Replacements in a minibinder for a Nitrospira DUF5753 protein

The target was the DUF5753 domain-containing protein from Nitrospira.

Target sequence: MTTYPPFDALRACIREVRAQGHVVTAPALAKPRFRAVAETVLGPMIRHAANVLLLEGVSASPIIELDVDLPHVAISLDGYAMGIYFWPSSDPDSIQWAVQSAGEYGQIHTVAYHALPPSRLASLVERTIEELFLRSVKRQELPTGERERIRAI

Starting binder sequence: MEREVFEEMVRKYGLSRFEAFQILNAIHERAEPGEFEEALRELRRELERGNPSLASRLRAFLRRVRGR

All structures and binding outcomes here were computed rather than measured, and may be mistaken.

Round 1. F21A/L24A altered the second helix of the starting binder, which served as the reference. F21 had rested against target Y85, W87, A98, V99, Q100 and Y105, and L24 against Y105. Binding was examined for this variant, and the prediction was a large loss. No reliable pose emerged. Two methyl groups probably could not cover the broad, largely aromatic surface that the ring and leucine had occupied.

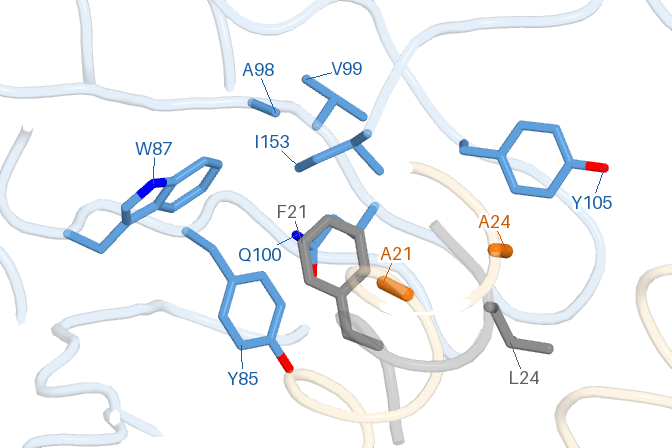
F21A/L24A is shown near target Y85, W87 and Y105, with old side chains gray, new ones orange and target residues blue, as in all close-ups. In every panel, a dashed line is a polar contact in that particular model; only those that persist from model to model count as bonds in the text.

Round 2. In R3V/F18L, the first-helix arginine had hydrogen-bonded to the backbone of target G79 and touched Y80 and A81, close to the like-charged R139. F18, in the second helix, had met target L70, H72, Y85 and W87. This variant was predicted to bind worse. V3 kept the packing without the hydrogen bond, L18 fell short of L70, and binder F21 lost W87. New contacts from binder E2 and R17 apparently did not compensate.

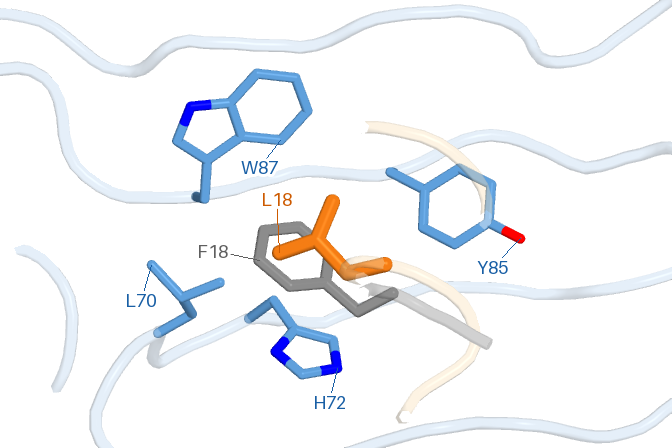
F18L is shown with target L70, H72, Y85 and W87.

Round 3. F18W/H28R enlarged the ring beside target H72, Y85 and W87 and replaced a second-helix histidine that had touched target Y105 and G106, hydrogen-bonding to the Y105 backbone. The pair was predicted to disfavor complex formation strongly. The model could not place the binder with confidence. The indole may have been too bulky, or the flexible arginine a poor substitute for the compact imidazole.

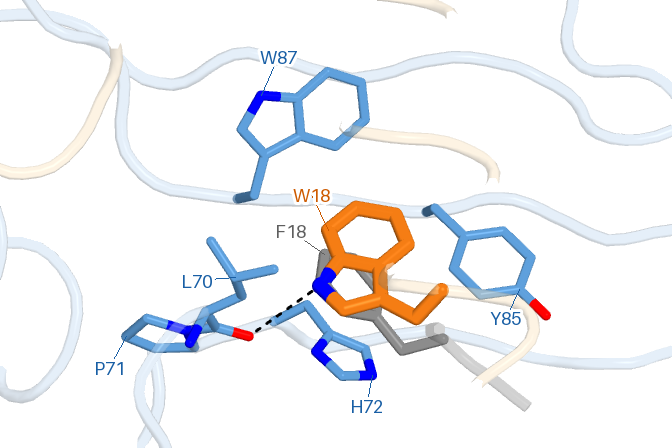
F18W is shown among target L70, P71, H72, Y85 and W87.

Round 4. F18P/H28L revisited the same positions, removing the ring against target W87 and the hydrogen bond to the target Y105 backbone. With these replacements, the complex was expected to form far less readily. P18 lost L70, L28 only grazed Y105, and the binder shifted, separating its R3 from target G79 and A81. Proline lacks a backbone amide hydrogen and may have disturbed the helix, while leucine cannot make histidine's side-chain hydrogen bond.

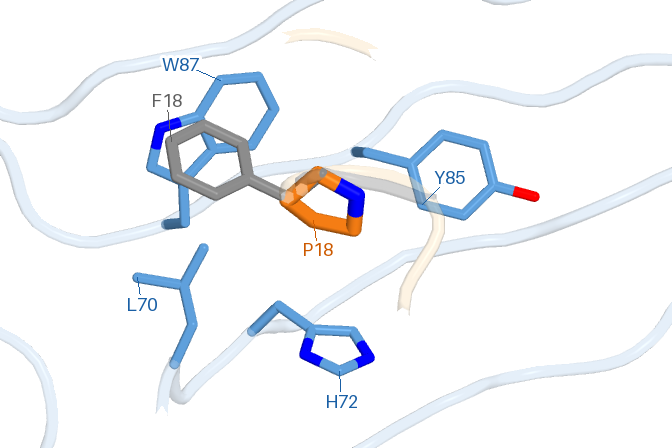
F18P is shown near target L70, H72, Y85 and W87, with the old binder laid onto the new pose.

Round 5. L24I/R68Q changed the leucine against target Y105 and the terminal arginine, which had brushed target D69 and L70. The computed result was a gain in binding over the reference. I24 stayed against Y105, Q68 made no lasting contact, and binder E2 gained a hydrogen bond to the target G103 backbone. The branched isoleucine may have seated the binder differently, although the contacts did not establish a cause. This variant became the reference.

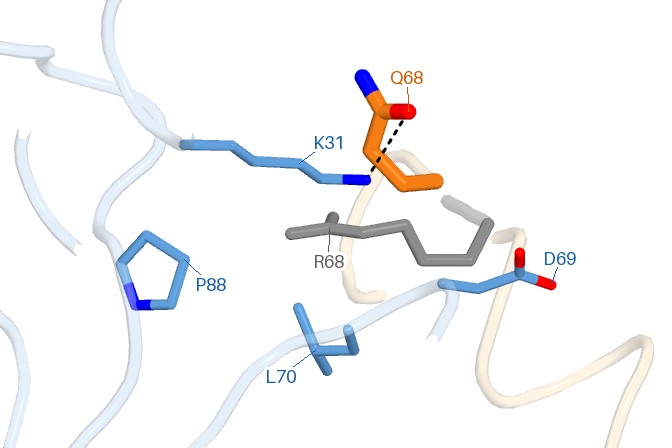
R68Q is shown with target K31, D69, L70 and P88.

Round 6. E2L/E29Y replaced two glutamates. E2, in the first helix, had lain against target Y105 and bonded to the G103 backbone; E29, in the second, had scarcely reached target I108. Predicted binding was much worse, and no dependable pose was found. Leucine could not accept the backbone hydrogen bond, a plausible cost, though the added tyrosine may have contributed.

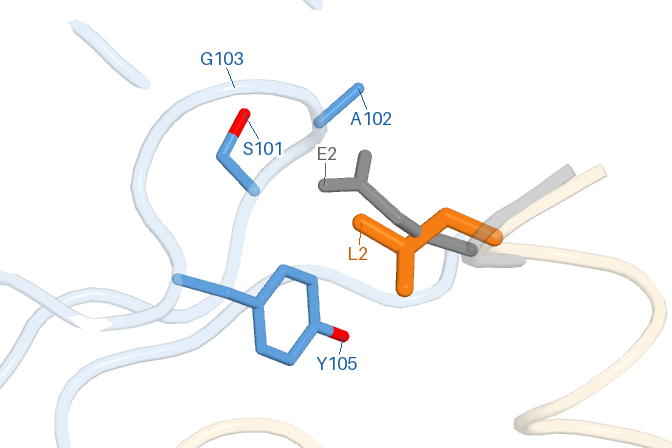
E2L is shown near target A102, G103 and Y105, with the variant laid onto the earlier pose.

Round 7. R3Q/F18I exchanged the arginine that contacted target G79 and A81 and the phenylalanine that spanned target L70, H72, Y85 and W87. In the model, the pair weighed heavily against complex formation. The binder's placement became uncertain. Isoleucine preserved hydrophobicity but not the flat face that probably suited these aromatic neighbors; the effect of glutamine could not be separated.

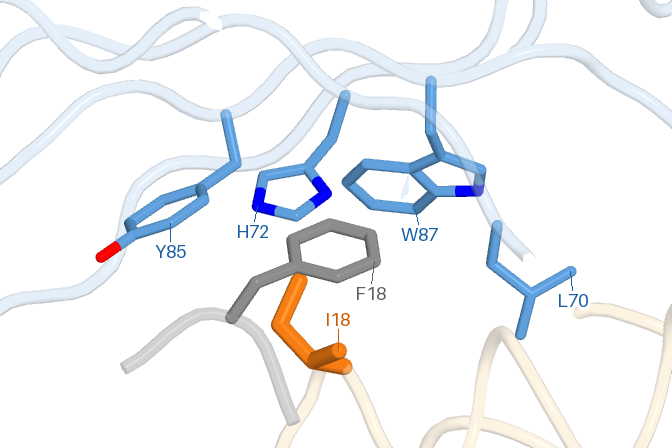
F18I is shown beside target L70, H72, Y85 and W87.

Round 8. R17K/R63K preserved both positive charges. Binder R17, in the second helix, had hydrogen-bonded to the target Y80 backbone, and binder R63, in the fourth, had formed a salt bridge with target D69. The complex was predicted to form more readily after this exchange. K17 lay against target I63, hydrogen-bonded to S76 and formed a salt bridge with D78, whereas K63 had no persistent partner. Lysine's slimmer tip probably fitted a polar site that arginine had not used, outweighing the lost bridge. Both replacements entered the reference.

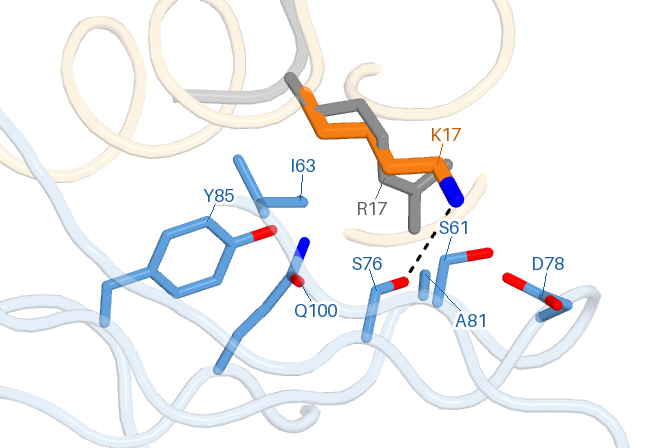
R17K is shown with target I63, S76, D78 and Y85.

Round 9. F6H/I24L altered a first-helix ring that had covered target A81 and Q100, and restored leucine beside target Y105. When binding was modelled, the result was a loss relative to the reference. H6 touched and hydrogen-bonded to Q100 but lost A81; L24 retained Y105, and binder K17 lost its bond to target S76. The new polar contact seemingly did not repay these losses, although reversing L24I may also have mattered.

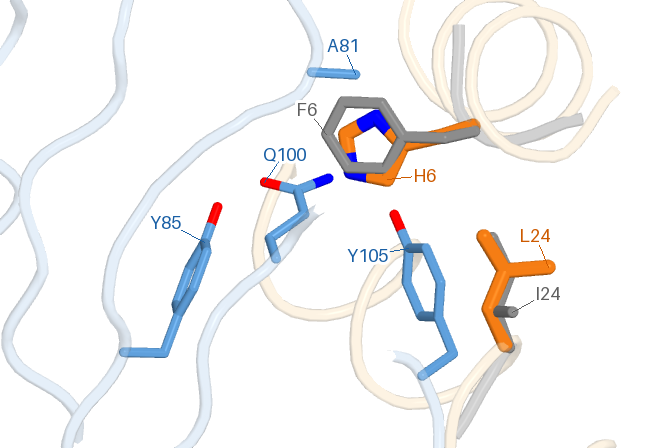
F6H/I24L is shown near target A81, Q100 and Y105.

Round 10. F18D/F21Y changed both second-helix phenylalanines, which had shared target Y85 and W87 and extended toward L70 and Y105, respectively. This variant was expected to bind far worse. It yielded no trustworthy pose. Burying aspartate among aromatic rings would be costly because the charge must shed its water, and the tyrosine hydroxyl may have lacked room or a partner.

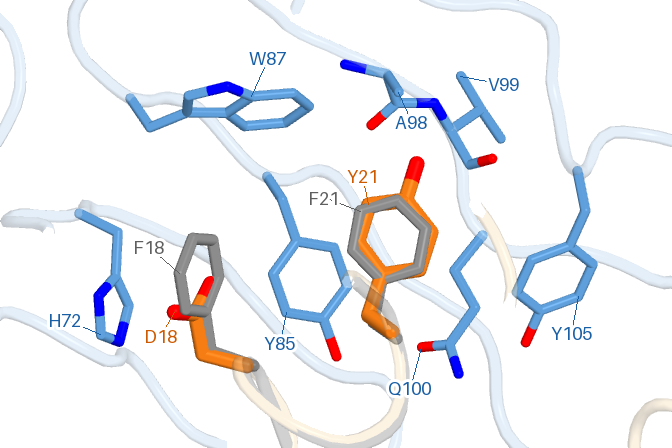
F18D/F21Y is shown near target H72, Y85, W87 and Y105, with the variant laid onto the earlier pose.

Round 11. F18Y/Q68A added a hydroxyl to the ring beside target L70, H72, Y85 and W87, and shortened a terminal residue that had only skimmed target D69. The calculation indicated that the pair strongly disfavored complex formation. No convincing arrangement remained. Since Q68 had made so little contact, the hydroxyl was the likelier cause, suggesting a site with little tolerance for extra length or polarity.

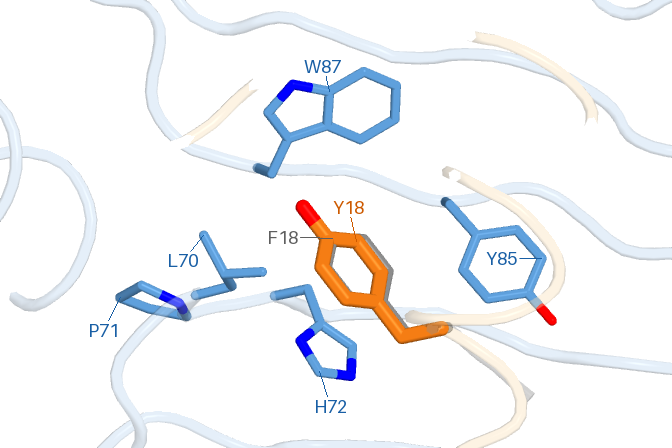
F18Y is shown among target L70, P71, H72, Y85 and W87.

Round 12. R3W/N25D replaced the arginine contacting target G79, Y80 and A81, and a second-helix asparagine that had touched target I108 and hydrogen-bonded to the G106 backbone. A binder so changed was predicted to form its complex much less readily. Its position was unresolved. Aspartate would lose any bond that depended on asparagine's amide as a donor, and tryptophan may have crowded the target loop.

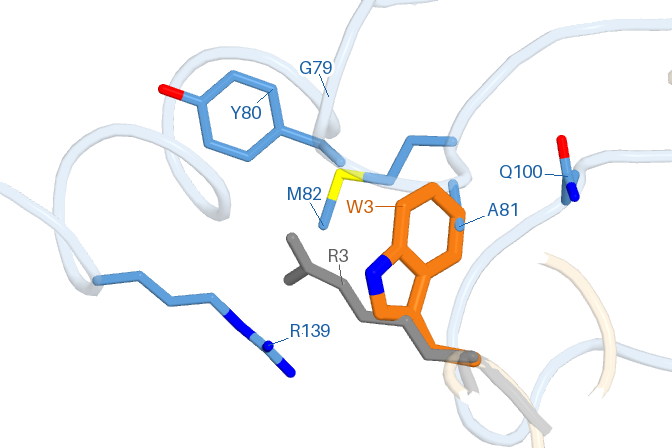
R3W is shown near target G79, Y80, A81 and R139, with the variant laid onto the earlier pose.

Round 13. F6Y/F21I changed two rings that had both touched target Q100, with F6 also meeting A81 and F21 reaching Y85, W87 and Y105. The modelled outcome for binding was a large loss. No pose could be assigned reliably. Isoleucine probably could not reproduce the reach of F21, while the separate effect of the hydroxyl at position 6 remained unknown.

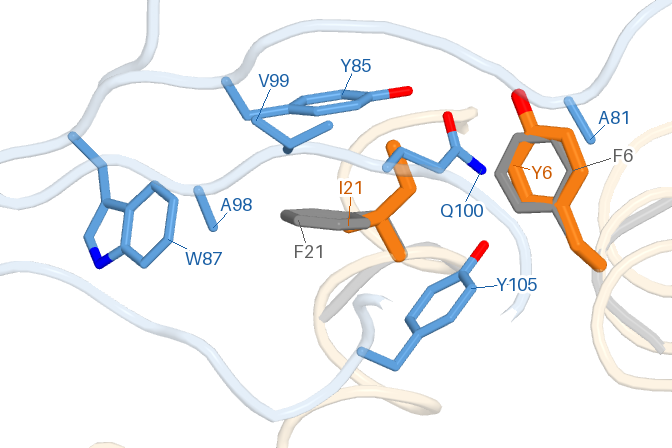
F6Y/F21I is shown near target A81, Y85, W87, Q100 and Y105, with the variant laid onto the earlier pose.

Round 14. R3L/E29Y removed the arginine bonded to the target G79 backbone and the glutamate at the fringe of target I108. The variant was computed to bind less well. L3 kept Y80 and A81, and Y29 merely grazed G106. Binder H28 and R66 gained contacts, but E2 and K17 lost their hydrogen bonds to target G103 and S76, and Q22 left W87. As with valine, packing alone at position 3 may not have made up for the missing polar interaction.

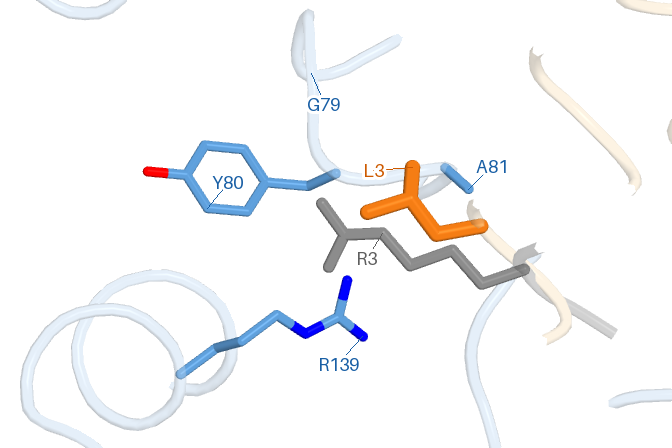
R3L is shown with target G79, Y80, A81 and R139.

Round 15. K17R/I24L restored two starting residues, replacing the lysine at target I63, S76 and D78 and the isoleucine at target Y105. Together they were predicted to hinder complex formation severely. The binder shifted: R17 lay against target Y80, L24 had no steady contact, and R3 left G79, Y80 and A81. This supported the inference that K17, perhaps with I24, helped hold the binder in place.

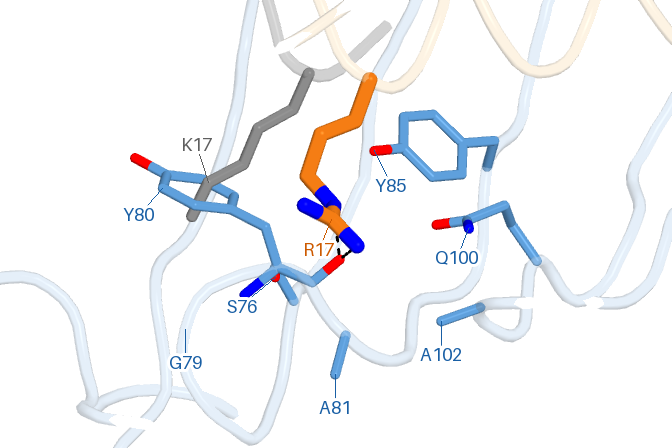
K17R is shown near target S76, Y80, A81 and Y85.

Round 16. E2V/F21T shortened two residues that had touched target Y105. E2 had also met A102 and bonded to the G103 backbone, and F21 had extended across the target strands to Y85 and W87. With this pair, the complex was expected to form far less readily. The model settled on no credible pose. Valine offered no side-chain hydrogen bond, and threonine was probably too small and polar to replace the ring.

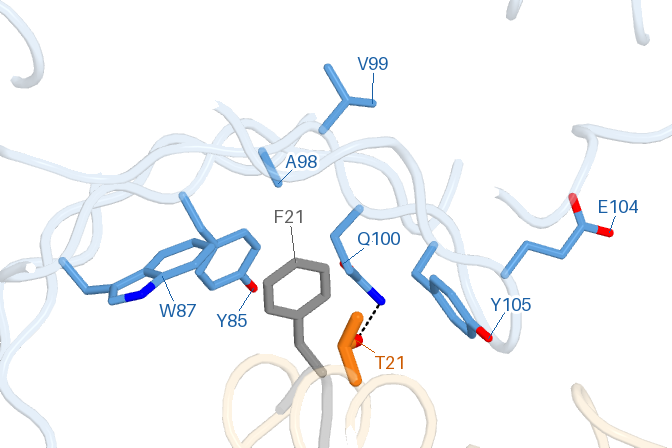
F21T is shown with target Y85, W87, Q100 and Y105.

Round 17. R3D/E7N reversed the charge of the first-helix arginine contacting target G79, Y80 and A81, and neutralized a glutamate that had brushed G79 and A81. Evaluation of binding predicted a gain over the reference. D3 gave up G79 and Y80 but kept A81 and formed a salt bridge with target R139; N7 only skimmed A81. Charge complementarity was the likely benefit, since the uncharged replacements at position 3 could offer no such bridge, although N7 was not tested separately. The pair was carried into the reference.

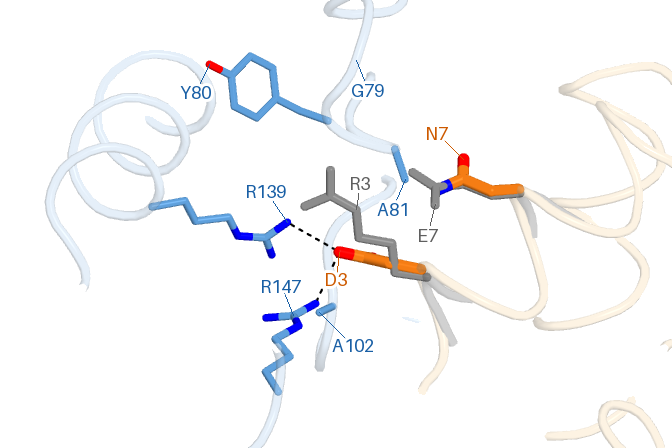
R3D/E7N is shown near target G79, Y80, A81 and R139.

Round 18. D3F/F18L replaced the aspartate paired with target R139 and the ring spanning target L70, H72, Y85 and W87. The variant was predicted to bind much worse. No secure pose was obtained. L18 had retained a pose alongside V3 in round 2, so losing the salt bridge and adding bulk at position 3 may have compounded a poorer aromatic fit.

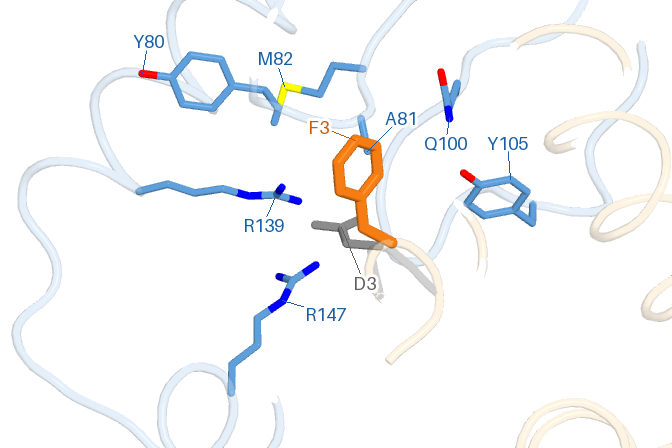
D3F is shown near target Y80, A81 and R139, with the variant laid onto the earlier pose.

Round 19. F18P/F21S removed both rings from target Y85 and W87, along with their neighboring contacts from L70 to Y105. The pair was computed to disfavor complex formation greatly. The binder could not be positioned with any certainty. Serine and proline probably left much of the hydrophobic surface uncovered, and proline may also have distorted the helix.

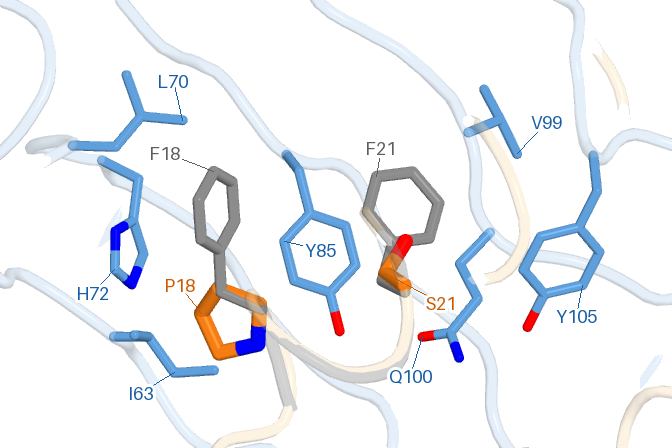
F18P/F21S is shown near target L70, H72, Y85 and Y105, with the variant laid onto the earlier pose.

The best design was the reference from round 17, carrying R3D/E7N/R17K/L24I/R63K/R68Q. It was predicted to bind far better than the starting design, with a confidently modelled interface.

Final binder sequence: MEDEVFNEMVRKYGLSKFEAFQIINAIHERAEPGEFEEALRELRRELERGNPSLASRLRAFLKRVRGQ

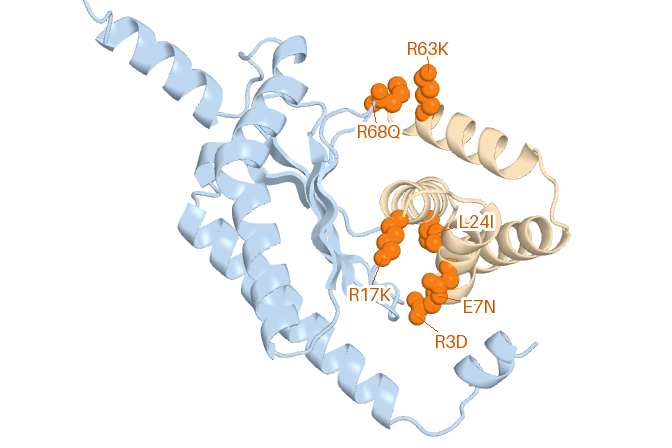
The final complex is shown with the target pale blue, the binder pale orange and side chains that differ from the start as orange spheres.

Because replacements always came in pairs, individual preferences remained inferences. The predictions favored a core of phenylalanines at binder positions 18 and 21, covering target Y85 and W87, with F18 reaching L70 and H72 and F21 reaching A98, Q100 and Y105. Every variant altering either ring fared worse, whether the substitute was smaller, larger, aliphatic or polar. They also favored F6 over target A81 and Q100, and isoleucine at position 24 against Y105.

Around this core, the predictions favored lysine at binder position 17 for target S76 and D78, and aspartate at position 3 for target R139. E2 and N25 supplied hydrogen bonds to the target backbone at G103 and G106, while H28 lay against Y105 and G106. Binder positions 7, 63 and 68 made little contact in the final design. The modelled outcomes argued against arginine at 17, positive or hydrophobic side chains at 3, and giving up the polar groups that met the target loop from G103 to G106.